# A nanobody against the Pseudomonas chaperone ShcF

The starting design is a 115-residue nanobody that meets ShcF, a type III chaperone from Pseudomonas, mainly through CDR2. This loop lies along a target strand and reaches neighboring helices, while CDR1 and CDR3 touch a target loop. All structures and binding effects here are computed predictions, not laboratory measurements.

Target sequence: MKTNFDRWVDALIARYKLPTPPGKQFEDEVYRFMVNDDIPVKIYGERDGCIYLHSTLGAYQDKYEGFSRELLQANDFSLKKTCLILGLDNQYNLILHARLLPADIEGAQGVASFEHFIDSSSAIKNHFNLK

Starting binder: EVQLVESGGGLVQAGESLRLSCAASGSVSGISSYGWYRQPPGKQREGVAAIGDRNITQYAESVKGRFAISKANAKNTVYLQMNSLRPEDTAVYYCKVWDDKQPYWGQGTQVTVSS

Co-folded model of the target and the binder:
């Protein structure tokens, strides 16, 4: 039986006119996309119904005084926004990630949630000139 | 109907690069999604790379980081840049497109990678 995550993947594949990814395993609840050869996106579905998006945006380097403050300000709280989190992994890569509720991936909202994530990733990469 | 012509195959040594092209002609209006597939000797056809709307791409794990798919919608053409080629990449490579109704396949181009 298809889960909400599986239906979401099907909707994304259909929206972007892609083939079903070959060789997917149930224990591998991770799908990977590359947007414009620039933005790697992973989506995860967990058994508890949690859904996650993740993208590596580029290597962190201190560019000027206040740079880290600007990065933290990008995480500004908003009741109107999908909760996107800009972070730093232990290899000093900037990452964007989000946890989605089941309602965020249903129907037309599912495609909109994915598009918001990739648009935000692109905007952050451009704003901070990340490679 | 849609006709597809692959080009760019050939014989190369391991570590070298090739660039495949596939041009679509005929009733090509609205085509924006392309795929590359390959059939190694004695094996079933397998997916290699795909590119769809918003230039979203997918790659087989065996070619990630080495191959890059791209497209030129104005020319109705898809490309596959193949770097760091290995003998196991030896196969007939096929392009695939689809319109809203059905997929179309090319005739294939042979890629042979010698050690």

Numbering is sequential along each chain rather than following an antibody scheme. Each design is built on and compared with the template, the best design so far.

## The binder loops around target Arg15 to Pro19

Binder Asp53, in CDR2, forms a salt bridge with target Arg15 and rests against Tyr16 and Lys17. Is p.Asp53Glu at least as good as the template?

No, it is predicted to fall short. Glutamate keeps those contacts and adds a salt bridge to target Lys17, so the contacts do not explain the decline.

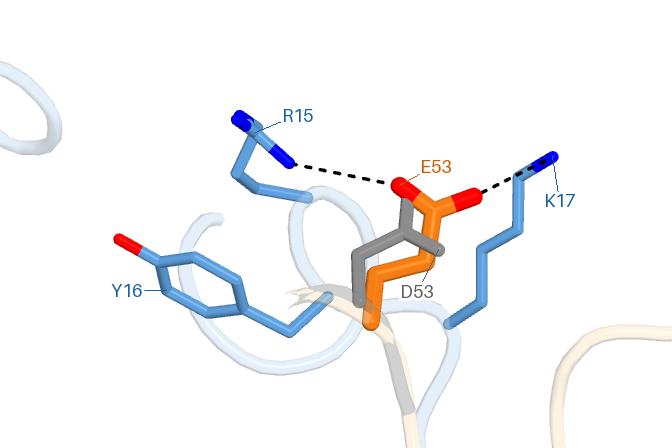
The p.Asp53Glu site, with the old side chain gray, the new one orange, and target Arg15, Tyr16 and Lys17 blue. In every panel, a dashed line is a polar contact in that particular model; the discussion ignores those that don't recur across predictions.

Besides Asp53, the binder uses CDR2 Asn55 to hydrogen-bond with target Asn36, and CDR3 Trp98 to cover target Leu18 and Pro19. How well does it bind after p.Asp53Tyr, p.Asn55Thr and p.Trp98Val?

Far less well, the prediction says, and no reliable placement emerges. Losing a charge, an amide and a broad ring could each contribute.

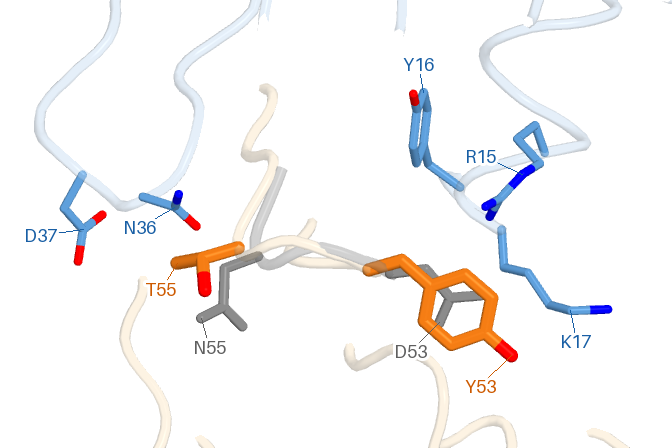
Substitutions p.Asp53Tyr and p.Asn55Thr with target Arg15, Tyr16, Lys17, Asn36 and Asp37.

Binder Gly52, in CDR2, only grazes target Tyr16, Lys17 and Leu18. Does p.Gly52Met improve binding?

No, predicted binding is much worse, and the binder's position becomes uncertain. There may be no room for a side chain, or the loop may need glycine's backbone freedom.

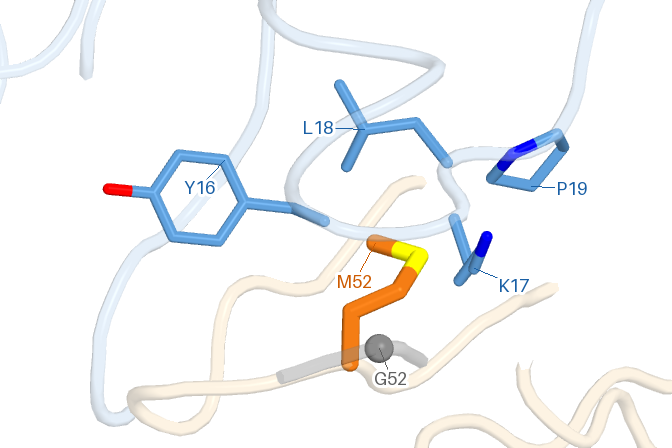
Substitution p.Gly52Met beside target Tyr16, Lys17, Leu18 and Pro19.

## CDR2 and CDR1 against the target's helices and loops

Binder Arg54, in CDR2, lies against target Tyr16 and Ile118 and forms salt bridges with the helix residues Glu115 and Asp119. Does binding rise after p.Arg54Val?

No, computed binding falls steeply, leaving no dependable complex. A short, neutral valine presumably cannot reach or complement this acidic patch.

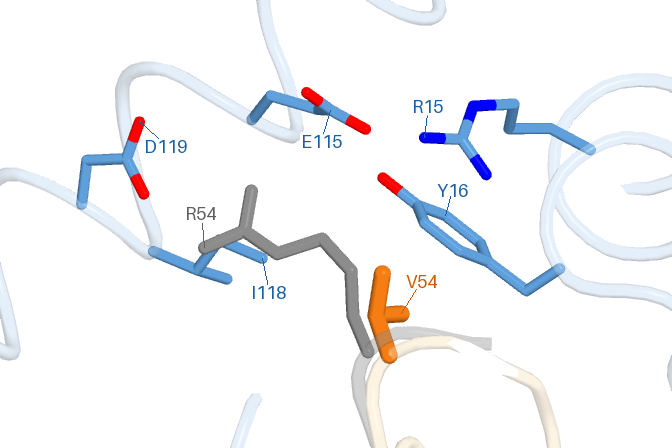
The p.Arg54Val variant laid onto the template's pose, with target Arg15, Tyr16, Glu115, Ile118 and Asp119.

Binder Ser33, in CDR1, hydrogen-bonds to the backbone of target Lys17, while Ala50 and Asp53 in CDR2 meet target Pro19 and Arg15, respectively. Would skipping the design with p.Ser33Gly, p.Ala50Leu and p.Asp53Leu mean missing a better binder?

No, expected binding declines sharply, and the docking is unresolved. A lost hydrogen bond or crowding at target Pro19 is plausible, but no single substitution can be blamed.

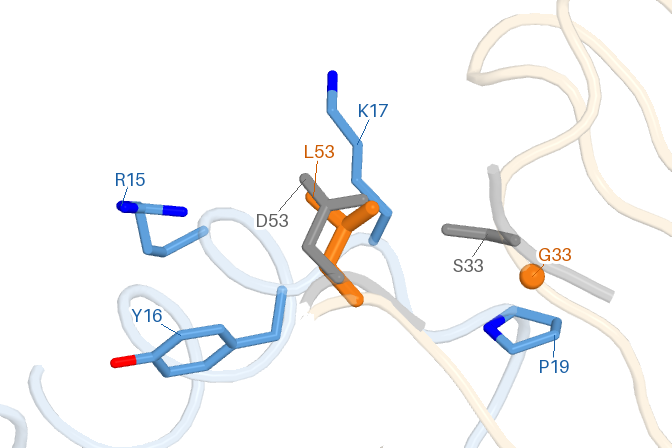
Substitutions p.Asp53Leu and p.Ser33Gly with target Arg15, Tyr16, Lys17 and Pro19.

Binder Asp53 pairs with target Arg15, while in CDR3 Trp98 covers target Leu18 and Pro19 and Asp100 brushes target Lys17. Can p.Asp53Lys, p.Trp98Arg and p.Asp100Leu be made together without losing binding?

No, a large drop is predicted, with no trustworthy pose. The added positive charge may repel target Arg15 and Lys17, and losing the tryptophan ring may also matter.

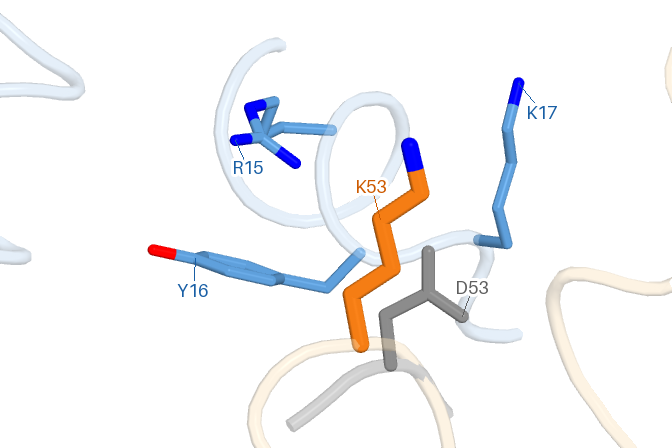
Substitution p.Asp53Lys beside target Arg15, Tyr16 and Lys17.

Binder Asn55 hydrogen-bonds to target Asn36, both backbone to backbone and through a side chain. Does p.Asn55Leu at least match the template?

No, it falls far short in the prediction and cannot be placed reliably. Leucine is similar in size but nonpolar, which suggests that the amide matters.

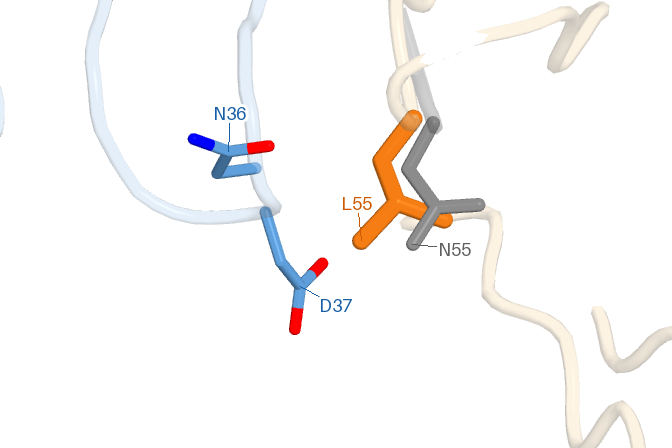
Substitution p.Asn55Leu beside target Asn36 and Asp37.

Binder Asp53 offers a negative charge to target Arg15. How well does the nanobody bind after p.Asp53Gln?

Less well than before, by prediction. A hydrogen bond to target Arg15 replaces the salt bridge, and binder Gln58 gains contact with target Leu18. Since glutamate also loses ground, a longer polar side chain may be the problem more than charge.

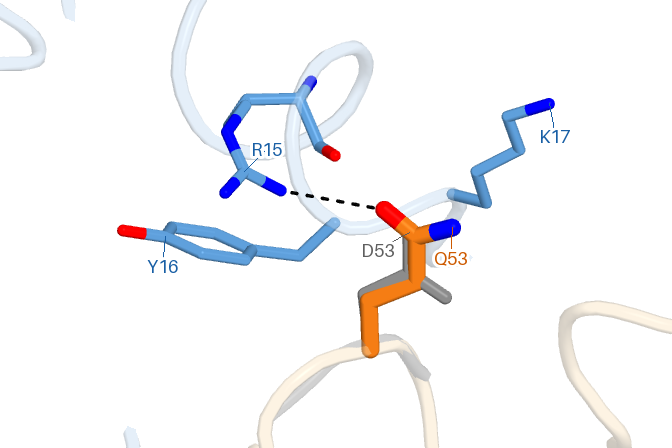
Substitution p.Asp53Gln with target Arg15, Tyr16 and Lys17.

Binder Ser32, in CDR1, makes only glancing contact with target Lys17. Does p.Ser32Asp improve binding?

No, modelled binding is far worse, and no clear arrangement emerges. The contacts do not explain this, but a nearby lysine evidently does not guarantee that an acid helps.

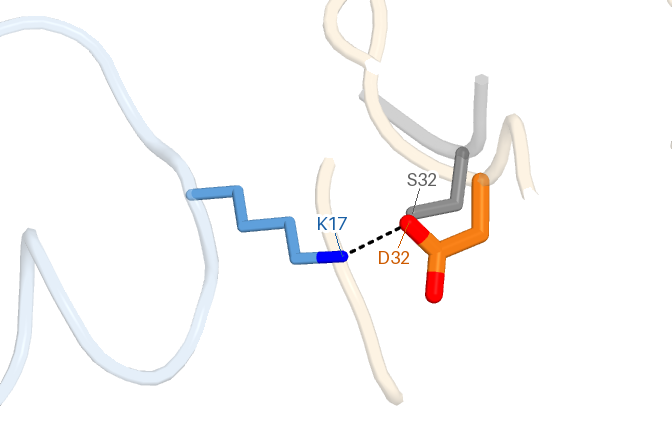
Substitution p.Ser32Asp beside target Lys17.

## Along the target strand from Tyr31 to Val35

Binder Ile56, in CDR2, nestles among target Tyr16, Leu18, Phe33 and Val35, while binder Ser32 and Ile51 skim target Lys17 and Leu18, respectively. Does binding rise with p.Ser32Gly, p.Ile51Met and p.Ile56Tyr?

No, it is predicted to fall greatly, with the pose left uncertain. Tyrosine may be too bulky for this hydrophobic patch, though its effect cannot be separated from the others.

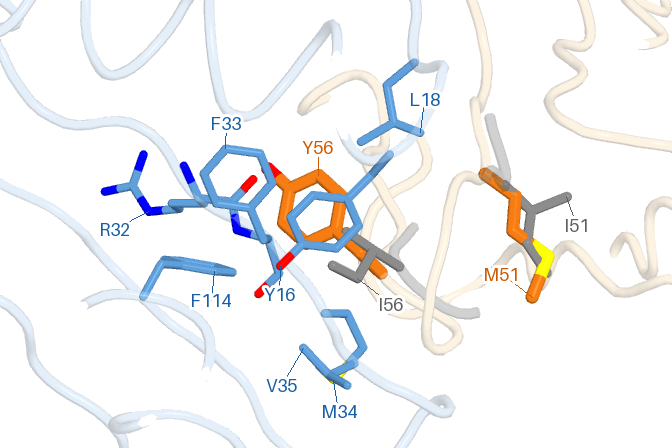
Substitutions p.Ile56Tyr and p.Ile51Met laid onto the template's pose, with target Tyr16, Leu18, Arg32 to Val35 and Phe114.

Binder Tyr59, at the end of CDR2, has no consistent contact with the target. Would passing over p.Tyr59Asp mean missing a better binder?

Yes, it is predicted to bind far better, and it becomes the template. Asp59 forms a salt bridge and a backbone hydrogen bond with target Arg32, and binder Gln58 settles against target Leu18. The new charge pair probably anchors this end of the loop to the strand.

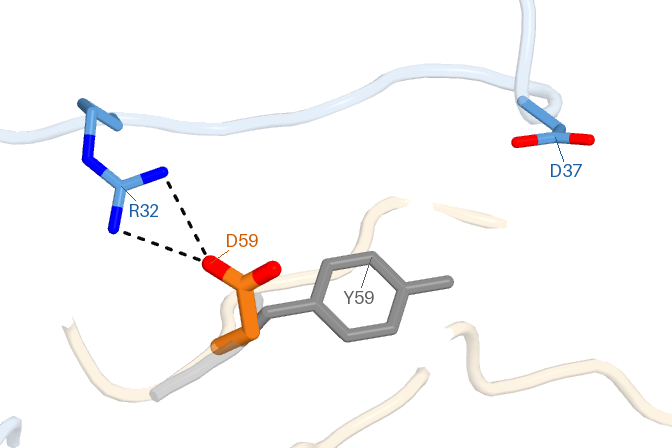
Substitution p.Tyr59Asp with target Arg32 and Asp37.

Binder Ser33 bonds to the backbone of target Lys17, binder Asp53 pairs with target Arg15, and binder Ile56 touches target Tyr16, Phe33 and Val35. Can p.Ser33Thr, p.Asp53Leu and p.Ile56Val be combined without losing binding?

Yes, binding is expected to improve, and all three enter the template. Thr33 keeps the hydrogen bond and Val56 the hydrophobic contacts. Leu53 gives up the salt bridge but stays against target Tyr16 and Lys17. Binder Arg54 leaves target Ile118 and nears target Arg15, and binder Lys64 nears target Lys42.

These contacts do not readily explain the gain. Because p.Asp53Leu also appears in the much poorer design with p.Ser33Gly and p.Ala50Leu, the accompanying residues seem decisive.

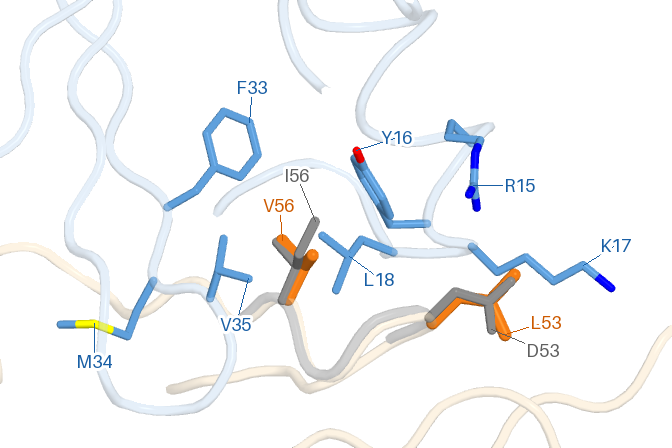
Substitutions p.Ile56Val and p.Asp53Leu with target Arg15 to Leu18 and Phe33 to Val35.

Binder Asn55 still hydrogen-bonds to target Asn36. Is p.Asn55Met at least as good as this template?

No, its predicted binding falls far short. Methionine keeps the backbone bond and packing but loses the side-chain hydrogen bond. Binder Gln58 also loses target Phe33, while binder Arg54 regains target Ile118. As with leucine, the missing amide is the likely cause.

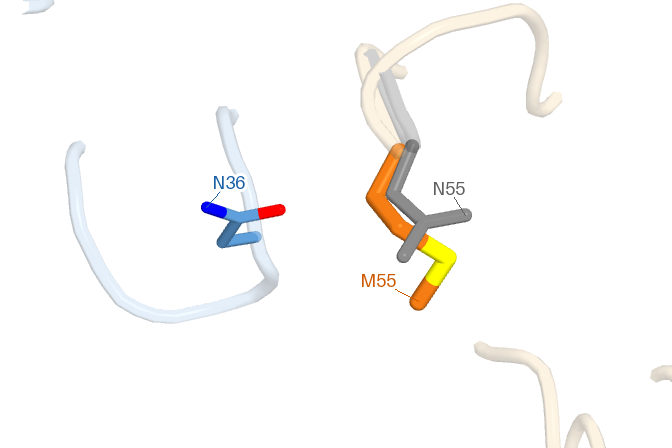
Substitution p.Asn55Met beside target Asn36.

Binder Thr57, in CDR2, pairs backbone to backbone with target Met34. How well does the nanobody bind after p.Thr57Ser?

Better than before, according to the prediction, so Ser57 joins the template. The backbone bond is unchanged, and the contacts do not show why removing a methyl group helps.

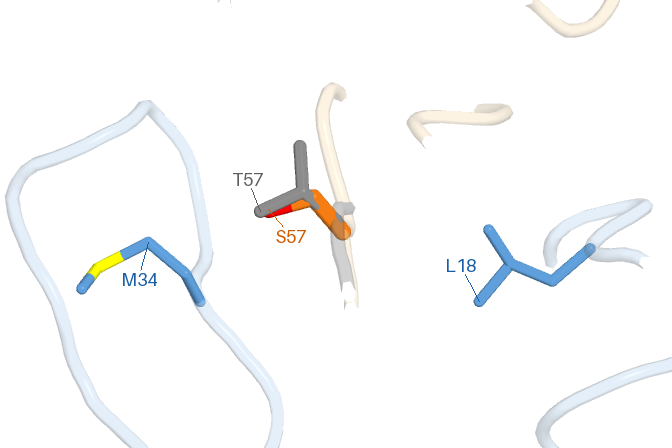
Substitution p.Thr57Ser with target Leu18 and Met34.

## Charged and polar contacts across the interface

Binder Arg54 forms salt bridges with target Glu115 and Asp119, as binder Asp59 does with target Arg32 and binder Asp100 now does with target Lys17. Does combining p.Arg54Trp, p.Asp59Asn and p.Asp100Ser improve binding?

No, computed binding is much worse. Trp54 lies against target Tyr16, Glu115 and Ile118, while Asn59 and Ser100 make no lasting contact. Aromatic packing apparently cannot replace these charge pairs taken together.

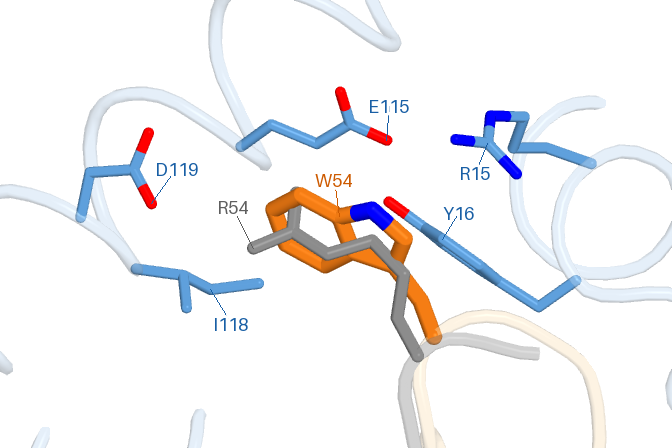
Substitution p.Arg54Trp with target Arg15, Tyr16, Glu115, Ile118 and Asp119.

Binder Gln58, in CDR2, rests on target Leu18 and Phe33 and hydrogen-bonds to target Tyr31. Does binding rise after p.Gln58Ser?

No, predicted binding stays about level, and the template keeps glutamine. Serine only brushes target Leu18 and Arg32, suggesting that the glutamine contacts add little overall.

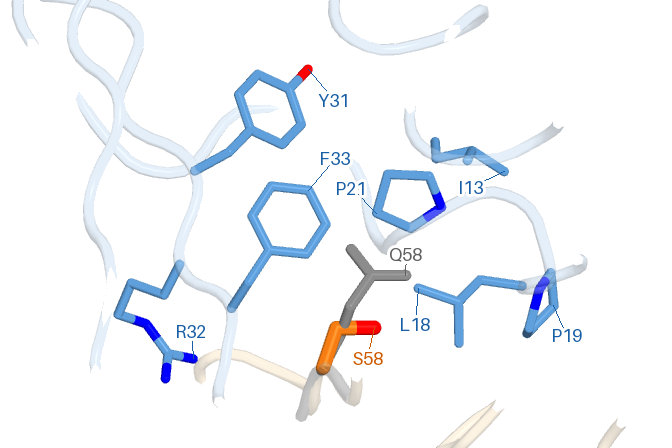
Substitution p.Gln58Ser with nearby target residues, including Leu18, Tyr31, Arg32 and Phe33.

## What ShcF wants from a binder

The best design carries p.Ser33Thr, p.Asp53Leu, p.Ile56Val, p.Thr57Ser and p.Tyr59Asp. Its interface is modelled with confidence, and it is predicted to bind far better than the starting design.

Its sequence: EVQLVESGGGLVQAGESLRLSCAASGSVSGISTYGWYRQPPGKQREGVAAIGLRNVSQDAESVKGRFAISKANAKNTVYLQMNSLRPEDTAVYYCKVWDDKQPYWGQGTQVTVSS

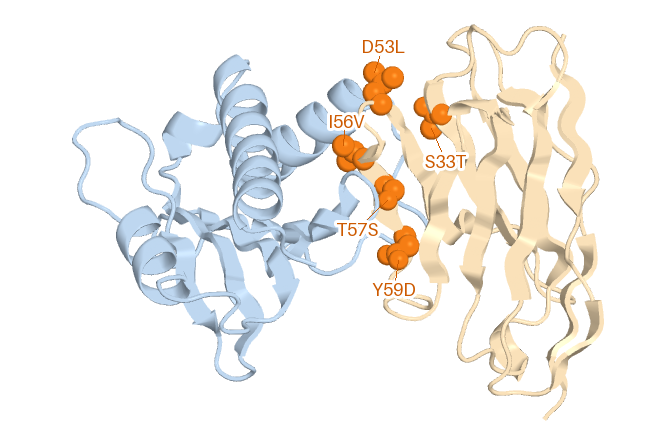
The whole complex, with the target pale blue, the binder pale orange and side chains that differ from the start as orange spheres.

The predictions favor a CDR2 whose backbone pairs with target Tyr16, Met34 and Asn36, held by complementary charges: binder Arg54 facing target Glu115 and Asp119, and binder Asp59 facing target Arg32. Between them, they favor asparagine at binder position 55, a modest aliphatic side chain at 56 and serine at 57, while 58 tolerates a smaller residue. Binder Leu53 is favored in the company of Thr33 and Val56. Binder Trp98 on target Pro19 and binder Asp100 at target Lys17 are retained, though neither is tested alone.

The predictions disfavor bulk at binder position 52, aspartate at 32, longer polar residues at 53, and hydrophobic replacements for Arg54 or Asn55.